# Varying a nanobody against a DUF4372 domain-containing protein

The target was a DUF4372 domain-containing protein from the PVC group of bacteria, and the binder was a nanobody of 118 residues. All structures and binding effects described here were computed rather than measured, and they may be mistaken.

Target sequence: MTRTKIEVQPALVRRISGLDDLARILFPDNRDHRRVFIAIWVELKYADGQFVQSFSHLPTSHGFSERVLEIVRAKLKRMGVLKRVSHFSPCHGHTGGWTFSERLAGCLVTLATAVRTARVPSGRKTDEQKDRDSILYV

Starting nanobody: QVQLQESGGGLVQPGGSLRLSCAASGSTESPYMMGWYRQVPGKERELVATIYSNGFPFFADSARGRFTISRGNAKNTVYLQMNNLKPEDTAVYYCWSLKSRYTAEHTWGQGTQVTVSS

The predicted pose of the binder on its target:
Amino acid sequence: MTRTKIEVQPALVRRISGLDDLARILFPDNRDHRRVFIAIWVELKYADGQFVQSFSHLPTSHGFSERVLEIVRAKLKRMGVLKRVSHFSPCHGHTGGWTFSERLAGCLVTLATAVRTARVPSGRKTDEQKDRDSILYV
Amino acid sequence: QVQLQESGGGLVQPGGSLRLSCAASGSTESPYMMGWYRQVPGKERELVATIYSNGFPFFADSARGRFTISRGNAKNTVYLQMNNLKPEDTAVYYCWSLKSRYTAEHTWGQGTQVTVSS
């Protein structure tokens, strides 16, 4: 099972000013993967309803291989940046496609909350907070 | 049927500049994407730059910082401004267009020679 890694150094995260910086955090070791990530992101960002049926034109339009596209798309799905969905539109009816996922962002918010809560002394936590803390120590 | 006509190629000294133009004809709609590839003899064509109809550009690493790409007002024309040219930029430059992301309908121009030599 392949794990996905992101770069969480505070200095790098603090310096994020654009999509290139985000790409370096999400794909720190592979420039070609960063280029494919940017292509996918832009395609979705400017699509109607932020939904696309396919990215199959990107290899030709952006000069990378179909294999690298498949690899990066799969990584983005596992990371929780993309998700596959069924979508209804007046122009296309019910079709499968791709859209942005909120899962990565949600997980990072949860992690940030846990880091903050774990430093609160036990004598001042509510029962609900204590239940949440038990998840952090598995 | 869409046809692409390139212009602006030629001979230039290292450090010089050239501006390539490409016009799409034979269609009532502007292409979804337009761009430029180049080919050195004996090698595969490689992307130089591409641009969406909304003006968002995408560059190969070799072109970033030295080249700019833009579309004309009607979006049927693409321009490649090449600055600080180097001998390794010598190639045949091909205009390329994609009509729609929902079809495989894309078109290549005939190419224009760019030669950078002292």
């Amino acid at each position: 099972m392949t794990r996905t890694k992101i770069e969480v150094q505070p200095a790098l995260v603090r310096r994020i000013s654009g999509l290139d910086d985000l790409a370096r955090i999400l794909f720190p070791d592979n420039r070609d993967h960063r280029r494919v990530f940017i292509a996918i992101w832009v395609e979705l960002k400017y699509a109607d309803g932020q939904f696309v049926q396919s990215f199959s034109h990107l290899p030709t339009s952006h000069g990378f291989s179909e294999r690298v596209l498949e690899i990066v798309r799969a990584k983005l799905k596992r990371m929780g940046v993309l998700k596959r969905v069924s979508h209804f539109s007046p122009c296309h009816g019910h079709t499968g496609g791709w859209t942005f996922s909120e899962r990565l962002a949600g997980c990072l918010v949860t992690l940030a909350t846990a880091v903050r809560t774990a430093r609160v002394p036990s004598g001042r936590k509510t029962d609900e907070q204590k239940d949440r803390d038990s998840i952090l120590y598995v | 049927q869409v046809q692409l006509q390139e212009s602006g190629g030629g001979l230039v000294q290292p450090g010089g500049s050239l501006r390539l133009s490409c016009a799409a004809s034979g269609s009532t709609e502007s292409p979804y994407m337009m761009g430029w590839y180049r080919q050195v003899p004996g090698k595969e064509r490689e992307l130089v730059a591409t641009i969406y109809s909304n003006g968002f550009p995408f560059f190969a690493d070799s072109a970033r910082g030295r080249f700019t790409i833009s579309r004309g007002n009607a979006k049927n024309t693409v321009y490649l401004q090449m600055n600080n040219l180097k001998p390794e930029d010598t190639a045949v430059y091909y205009c390329w267009s994609l009509k729609s992301r929902y079809t495989a309908e894309h078109t290549w121009g005939q190419g224009t020679q760019v030669t950078v030599s002292s």

Residues are numbered sequentially along each chain, not by an antibody numbering scheme.

The starting design sat against a largely helical surface, using all three binding loops (CDRs) and part of its framework. In CDR1, Tyr32 hydrogen-bonded to target Glu43, and Met33 lay against target Ser61 and His62. CDR2 brought the rings of Tyr52, Phe56 and Phe58 to a patch that included target Val42 and His62.

In CDR3, Arg101 formed a salt bridge with target Glu43, while Trp96, Leu98 and His106 covered target His57, Thr60 and Ser61. From the framework, Tyr37 hydrogen-bonded to the backbone of target Thr60, Leu47 met target His62 and Gly63, and Asp61 paired with target Arg31.

Each design below was made from, and compared with, the best so far, called the current lead.

## 1. Serine 53 to asparagine and asparagine 54 to histidine

Both replacements were in CDR2. Ser53 had no lasting contact with the target, and Asn54 only grazed target Tyr46.

The design was predicted to bind better and became the current lead. Asn53 stayed clear of the target, but His54 rested against target Tyr46, and binder Thr50 gained a hydrogen bond to the backbone of target Ser61. A histidine ring offers a tyrosine more flat surface than an amide does. That may have helped, although the two replacements cannot be credited separately.

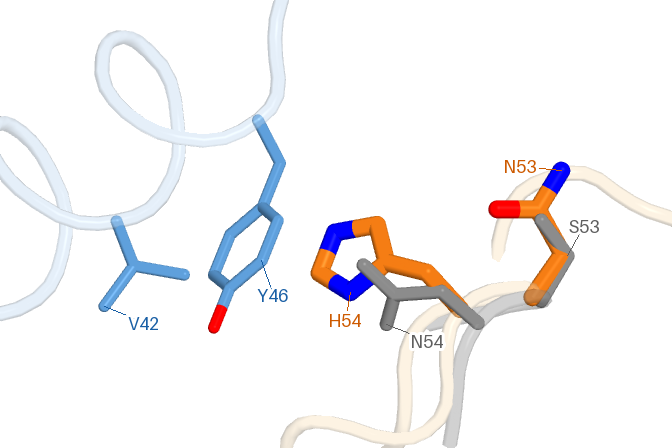
Serine 53 to asparagine and asparagine 54 to histidine near target Val42 and Tyr46, with old side chains in gray, new ones in orange and target residues in blue. Throughout, dashed lines are the polar contacts of just the one model drawn; a bond that most other predictions lack is treated as absent in the text.

## 2. Methionine 33 to asparagine and histidine 54 to tyrosine

Met33 in CDR1 touched target Ser61 and His62, while His54 in CDR2 leaned on target Tyr46.

Together, the replacements were predicted to destabilize the complex, and neither was kept. Asn33 hydrogen-bonded to target Ser61, and Tyr54 reached target Val42 as well as Tyr46. Binder Tyr52 traded target Val42 and Glu43 for contact with His57 and a hydrogen bond to His62, and binder Phe58 left target Arg35. Burying a polar amide or fitting in a larger ring could each have carried a cost.

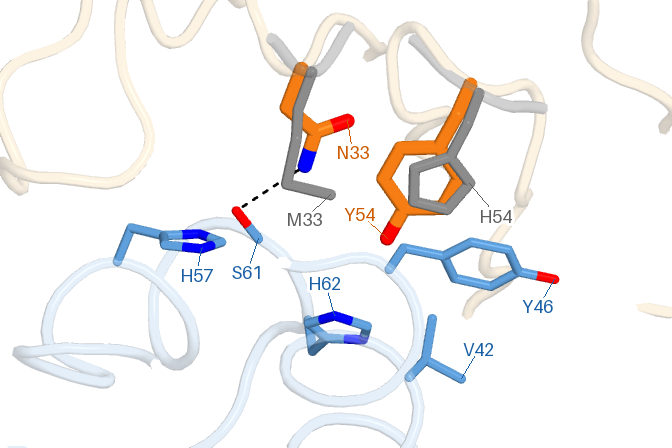
Methionine 33 to asparagine and histidine 54 to tyrosine, with target Val42, Tyr46, His57, Ser61 and His62.

## 3. Histidine 54 to glutamate

This design changed only the CDR2 histidine that lay against target Tyr46.

It ranked far worse and was dropped. The nanobody could not be placed reliably, so no new contacts could be read. A carboxylate is costly to strip of water, and it probably suited the greasy surface of target Val42 and Tyr46 poorly.

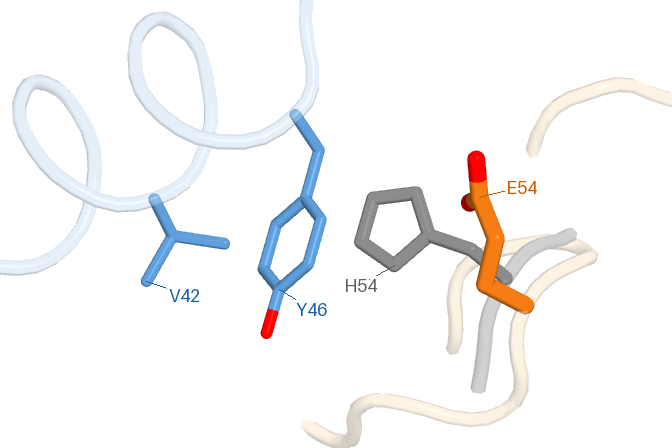
Histidine 54 to glutamate beside target Val42 and Tyr46.

## 4. Phenylalanine 56 to glycine and arginine 101 to proline

Phe56 in CDR2 covered target Val42. Arg101 in CDR3 paired with target Glu43 and touched target Ala47.

The pair was predicted to diminish binding greatly, and the lead stood. No dependable binding position emerged. Glycine removed a hydrophobic ring, while proline removed a positive charge and constrained the backbone, so either or both could have been responsible.

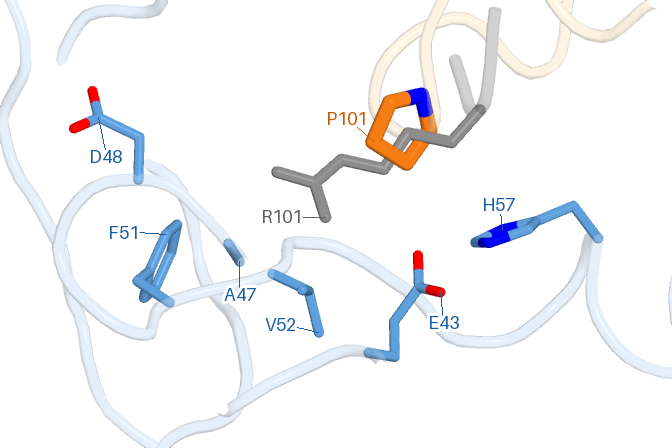
Arginine 101 to proline, with target Glu43, Ala47, Asp48, Phe51, Val52 and His57.

## 5. Phenylalanine 58 to serine

The ring of Phe58, in CDR2, touched both Arg35 and His62 of the target.

With serine there, the nanobody was predicted to bind worse and was set aside. Ser58 still met target His62 but not Arg35. Binder Thr50 gained contact with target Ser61, and binder Asp61 came close to target Asp32, a like charge. The small polar side chain probably left uncovered much of the surface that the ring had filled.

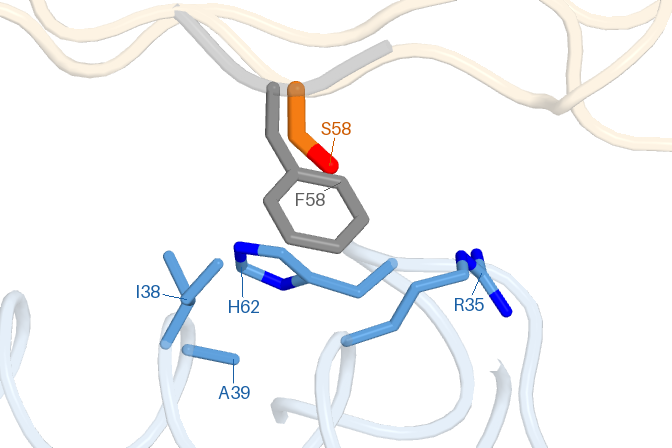
Phenylalanine 58 to serine among target Arg35, Ile38, Ala39 and His62.

## 6. Phenylalanine 58 to leucine

Here the same ring, lying against target Arg35 and His62, gave way to a branched hydrophobic side chain.

The design ranked far worse, and the lead kept its phenylalanine. The model gave no trustworthy arrangement of the two proteins. Greasiness alone was apparently not enough at a site that may favor a flat ring. Why leucine fared worse than serine remained unexplained.

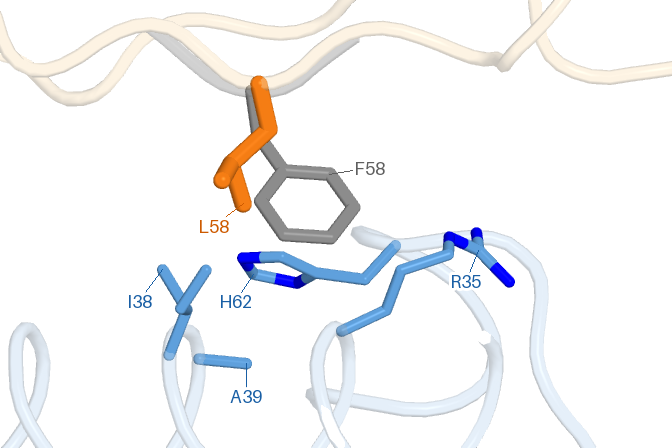
Phenylalanine 58 to leucine, with target Arg35, Ile38, Ala39 and His62.

## 7. Phenylalanine 58 to tyrosine

This replacement added a hydroxyl to the ring that met target Arg35 and His62.

It was predicted to destabilize the complex and was not adopted. Tyr58 stayed against target His62 and hydrogen-bonded to its backbone and to target Arg35, while binder Met33 lost touch with target His62. New hydrogen bonds replace bonds to water, so they need not bring a net gain. Taken together, the three variants suggested a close fit for a plain aromatic ring.

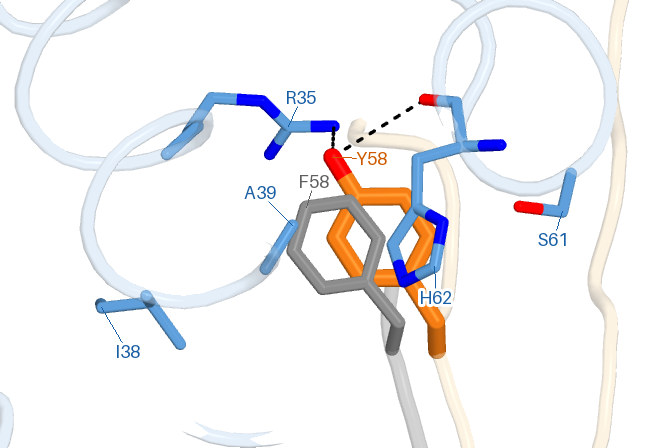
Phenylalanine 58 to tyrosine, with target Arg35, Ile38, Ala39, Ser61 and His62.

## 8. Proline 57 to glutamate

Binder Pro57 sat between two CDR2 phenylalanines and had no persistent contact with the target.

Glutamate was predicted to boost binding, and this design became the current lead. Glu57 also stayed off the target, and the only contact change was that binder Leu47 left target Gly63. The contacts did not explain the gain, though removing proline may have let the neighboring backbone relax.

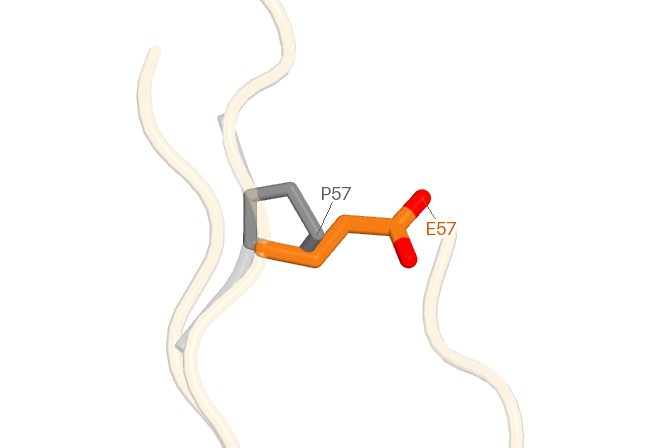
Proline 57 to glutamate, with no target residue near enough to be drawn.

## 9. Tyrosine 102 to asparagine

Tyr102 followed the salt-bridging arginine in CDR3 but did not itself engage the target steadily.

The design ranked about the same, so the lead was retained. Asn102 found no partner either, suggesting that the ring had contributed little.

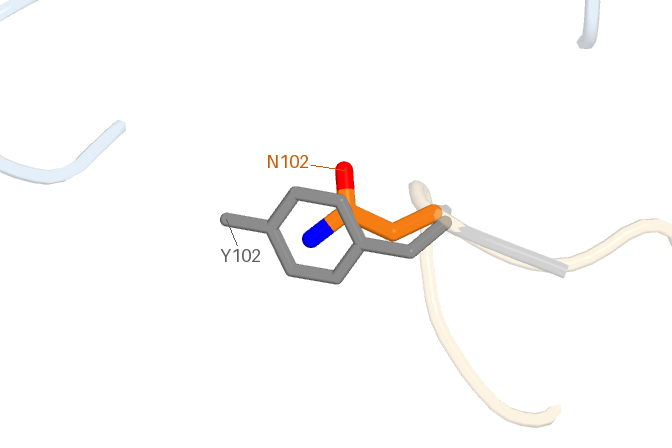
Tyrosine 102 to asparagine, with no target residue within drawing range.

## 10. Histidine 54 to asparagine and alanine 104 to proline

His54 in CDR2 rested on target Tyr46, whereas Ala104 in CDR3 had no regular partner.

Predicted binding was essentially unchanged, and neither replacement was carried forward. Asn54 only brushed target Tyr46, while Pro104 met target His57. Binder His106 gained contact with target His57 and a hydrogen bond to target Ser61. Binder Tyr37 settled against target Thr60 as binder Trp96 left it, and binder Phe56 lost target Ile38. Gains and losses may have cancelled, or both replacements may have mattered little.

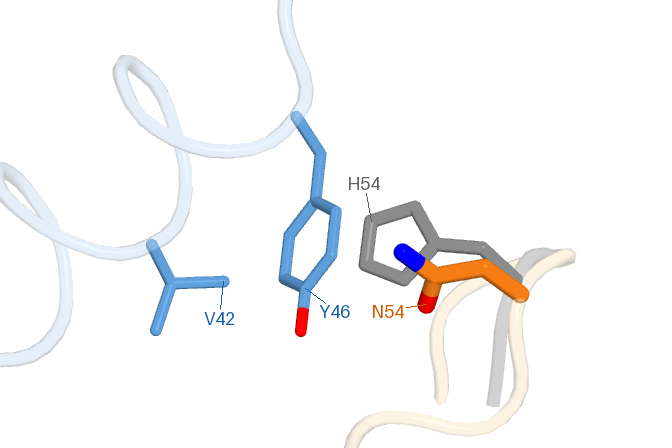
Histidine 54 to asparagine near target Val42 and Tyr46.

## 11. Tyrosine 52 to arginine

Tyr52 in CDR2 lay against target Val42 and His62 and hydrogen-bonded to target Glu43.

Arginine was predicted to bind far worse and was discarded. The nanobody's position became too uncertain to assign contacts. Although arginine could in principle pair with target Glu43, a flexible, charged chain was probably a poor substitute for a ring in this partly hydrophobic spot.

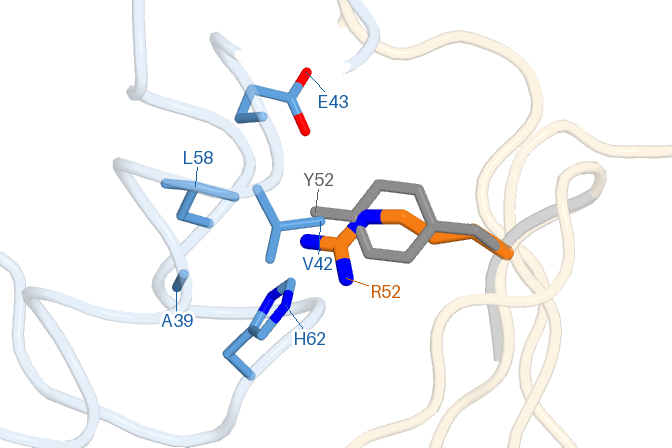
Tyrosine 52 to arginine, laid onto the earlier design's pose, with target Ala39, Val42, Glu43, Leu58 and His62.

## 12. Methionine 33 to alanine

This replacement shortened the CDR1 side chain that touched target Ser61 and His62.

It was predicted to stabilize the complex, and the design took over as the current lead. Ala33 made no lasting contact, but other residues shifted. Binder Tyr37 came against target Thr60, and binder Ala104 reached target Ser56. Binder Tyr52 moved from target Val42 and Glu43 to target His57, and a salt bridge between binder Arg64 and target Asp20 disappeared.

Removing bulk may have let the surfaces settle together without burying a polar group. Tyr52 had moved similarly in design 2, which ranked worse, so that movement alone did not account for the gain.

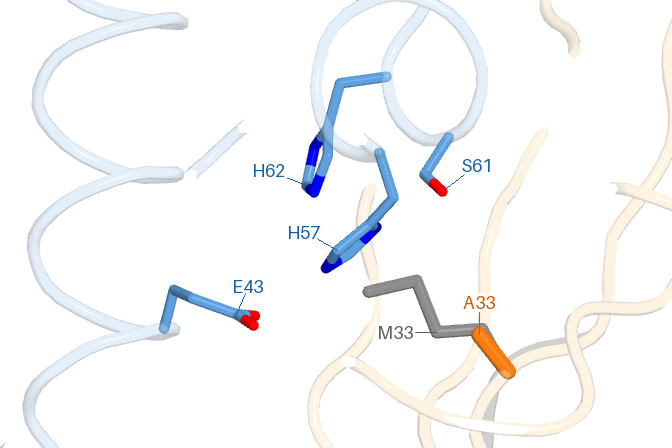
Methionine 33 to alanine, with target Glu43, His57, Ser61 and His62.

## 13. Serine 30 to isoleucine

Ser30 in CDR1 had no sustained contact with the target.

The ranking hardly moved, and serine was kept. Ile30 likewise stayed clear, so its extra hydrophobic surface presumably had nothing to cover.

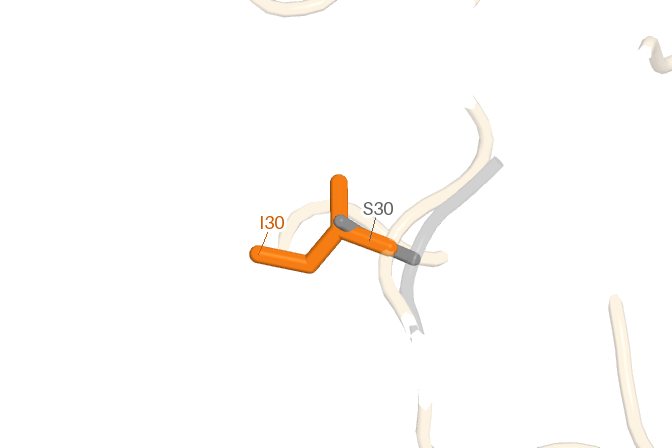
Serine 30 to isoleucine, with no target residue close enough to show.

## 14. Tyrosine 102 to asparagine

This CDR3 replacement was now made in the lead carrying Ala33, where Tyr102 still lacked a steady partner.

No real change in binding was predicted, and the lead stayed. Asn102 again formed no lasting contact, supporting the view that this side chain lay outside the working interface.

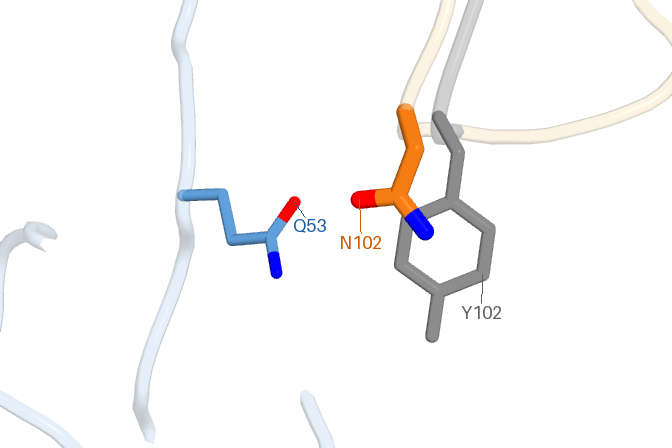
Tyrosine 102 to asparagine, with target Gln53.

## 15. Proline 31 to leucine

Binder Pro31 did not hold on to the target, but it directly preceded Tyr32 in CDR1.

Leucine was predicted to diminish binding and was not kept. Leu31 made no steady contact itself. Binder Tyr52 and Ala104 both lost target His57, and Ala104 also lost target Ser56. Meanwhile, binder Leu47 and Thr50 gained target Ser61, and Leu47 regained target Gly63. The proline may have held CDR1 in a shape that supported the neighboring loops.

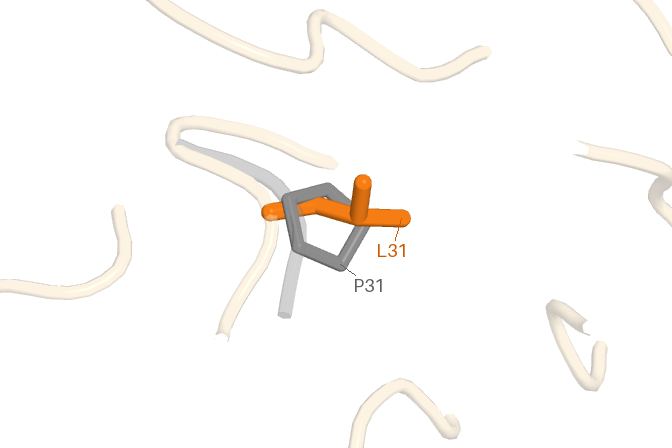
Proline 31 to leucine, with no target residue near enough to appear.

## The resulting nanobody

Design 12 was the best overall. It carried methionine 33 to alanine, serine 53 to asparagine, asparagine 54 to histidine and proline 57 to glutamate. It ranked far better than the starting design, and its interface was modelled with confidence.

Final sequence: QVQLQESGGGLVQPGGSLRLSCAASGSTESPYAMGWYRQVPGKERELVATIYNHGFEFFADSARGRFTISRGNAKNTVYLQMNNLKPEDTAVYYCWSLKSRYTAEHTWGQGTQVTVSS

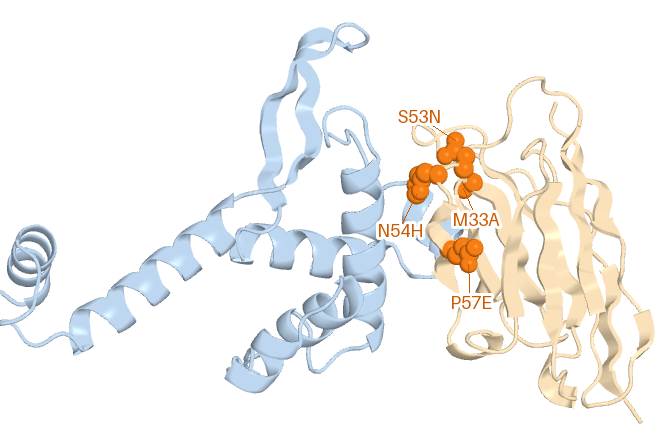
The whole final complex, with the target in pale blue, the binder in pale orange and side chains that differ from the start as orange spheres.

## What this target wants from a binder

The predictions favored a row of rings in CDR2. In the best design, binder Tyr52 lay against target His57 and His62, His54 against target Tyr46, Phe56 against target Ile38 and Val42, and Phe58 against target His62. Single replacements supported tyrosine at 52, phenylalanine at 58 and a side chain without negative charge at 54. Phe56 and Arg101 were changed only together, so their separate importance stayed uncertain.

Polar partners surrounded these rings. Target Glu43 took a salt bridge from binder Arg101 and a hydrogen bond from binder Tyr32, while target Arg31 paired with binder Asp61. Binder Tyr37 and Thr50 hydrogen-bonded to the backbone of target Thr60 and Ser61, respectively. Binder Trp96, Leu98, Ala104, His106 and Trp108 covered the target's stretch from Ser56 to Ser61, though these contacts went largely untested.

Among binder residues with no steady contact, the predictions favored a small alanine at 33, proline over leucine at 31, and glutamate over proline at 57. They were indifferent to the replacements tried at 30 and 102. They argued against arginine at 52, glutamate at 54, serine, leucine or tyrosine at 58, and giving up Phe56 and Arg101 together.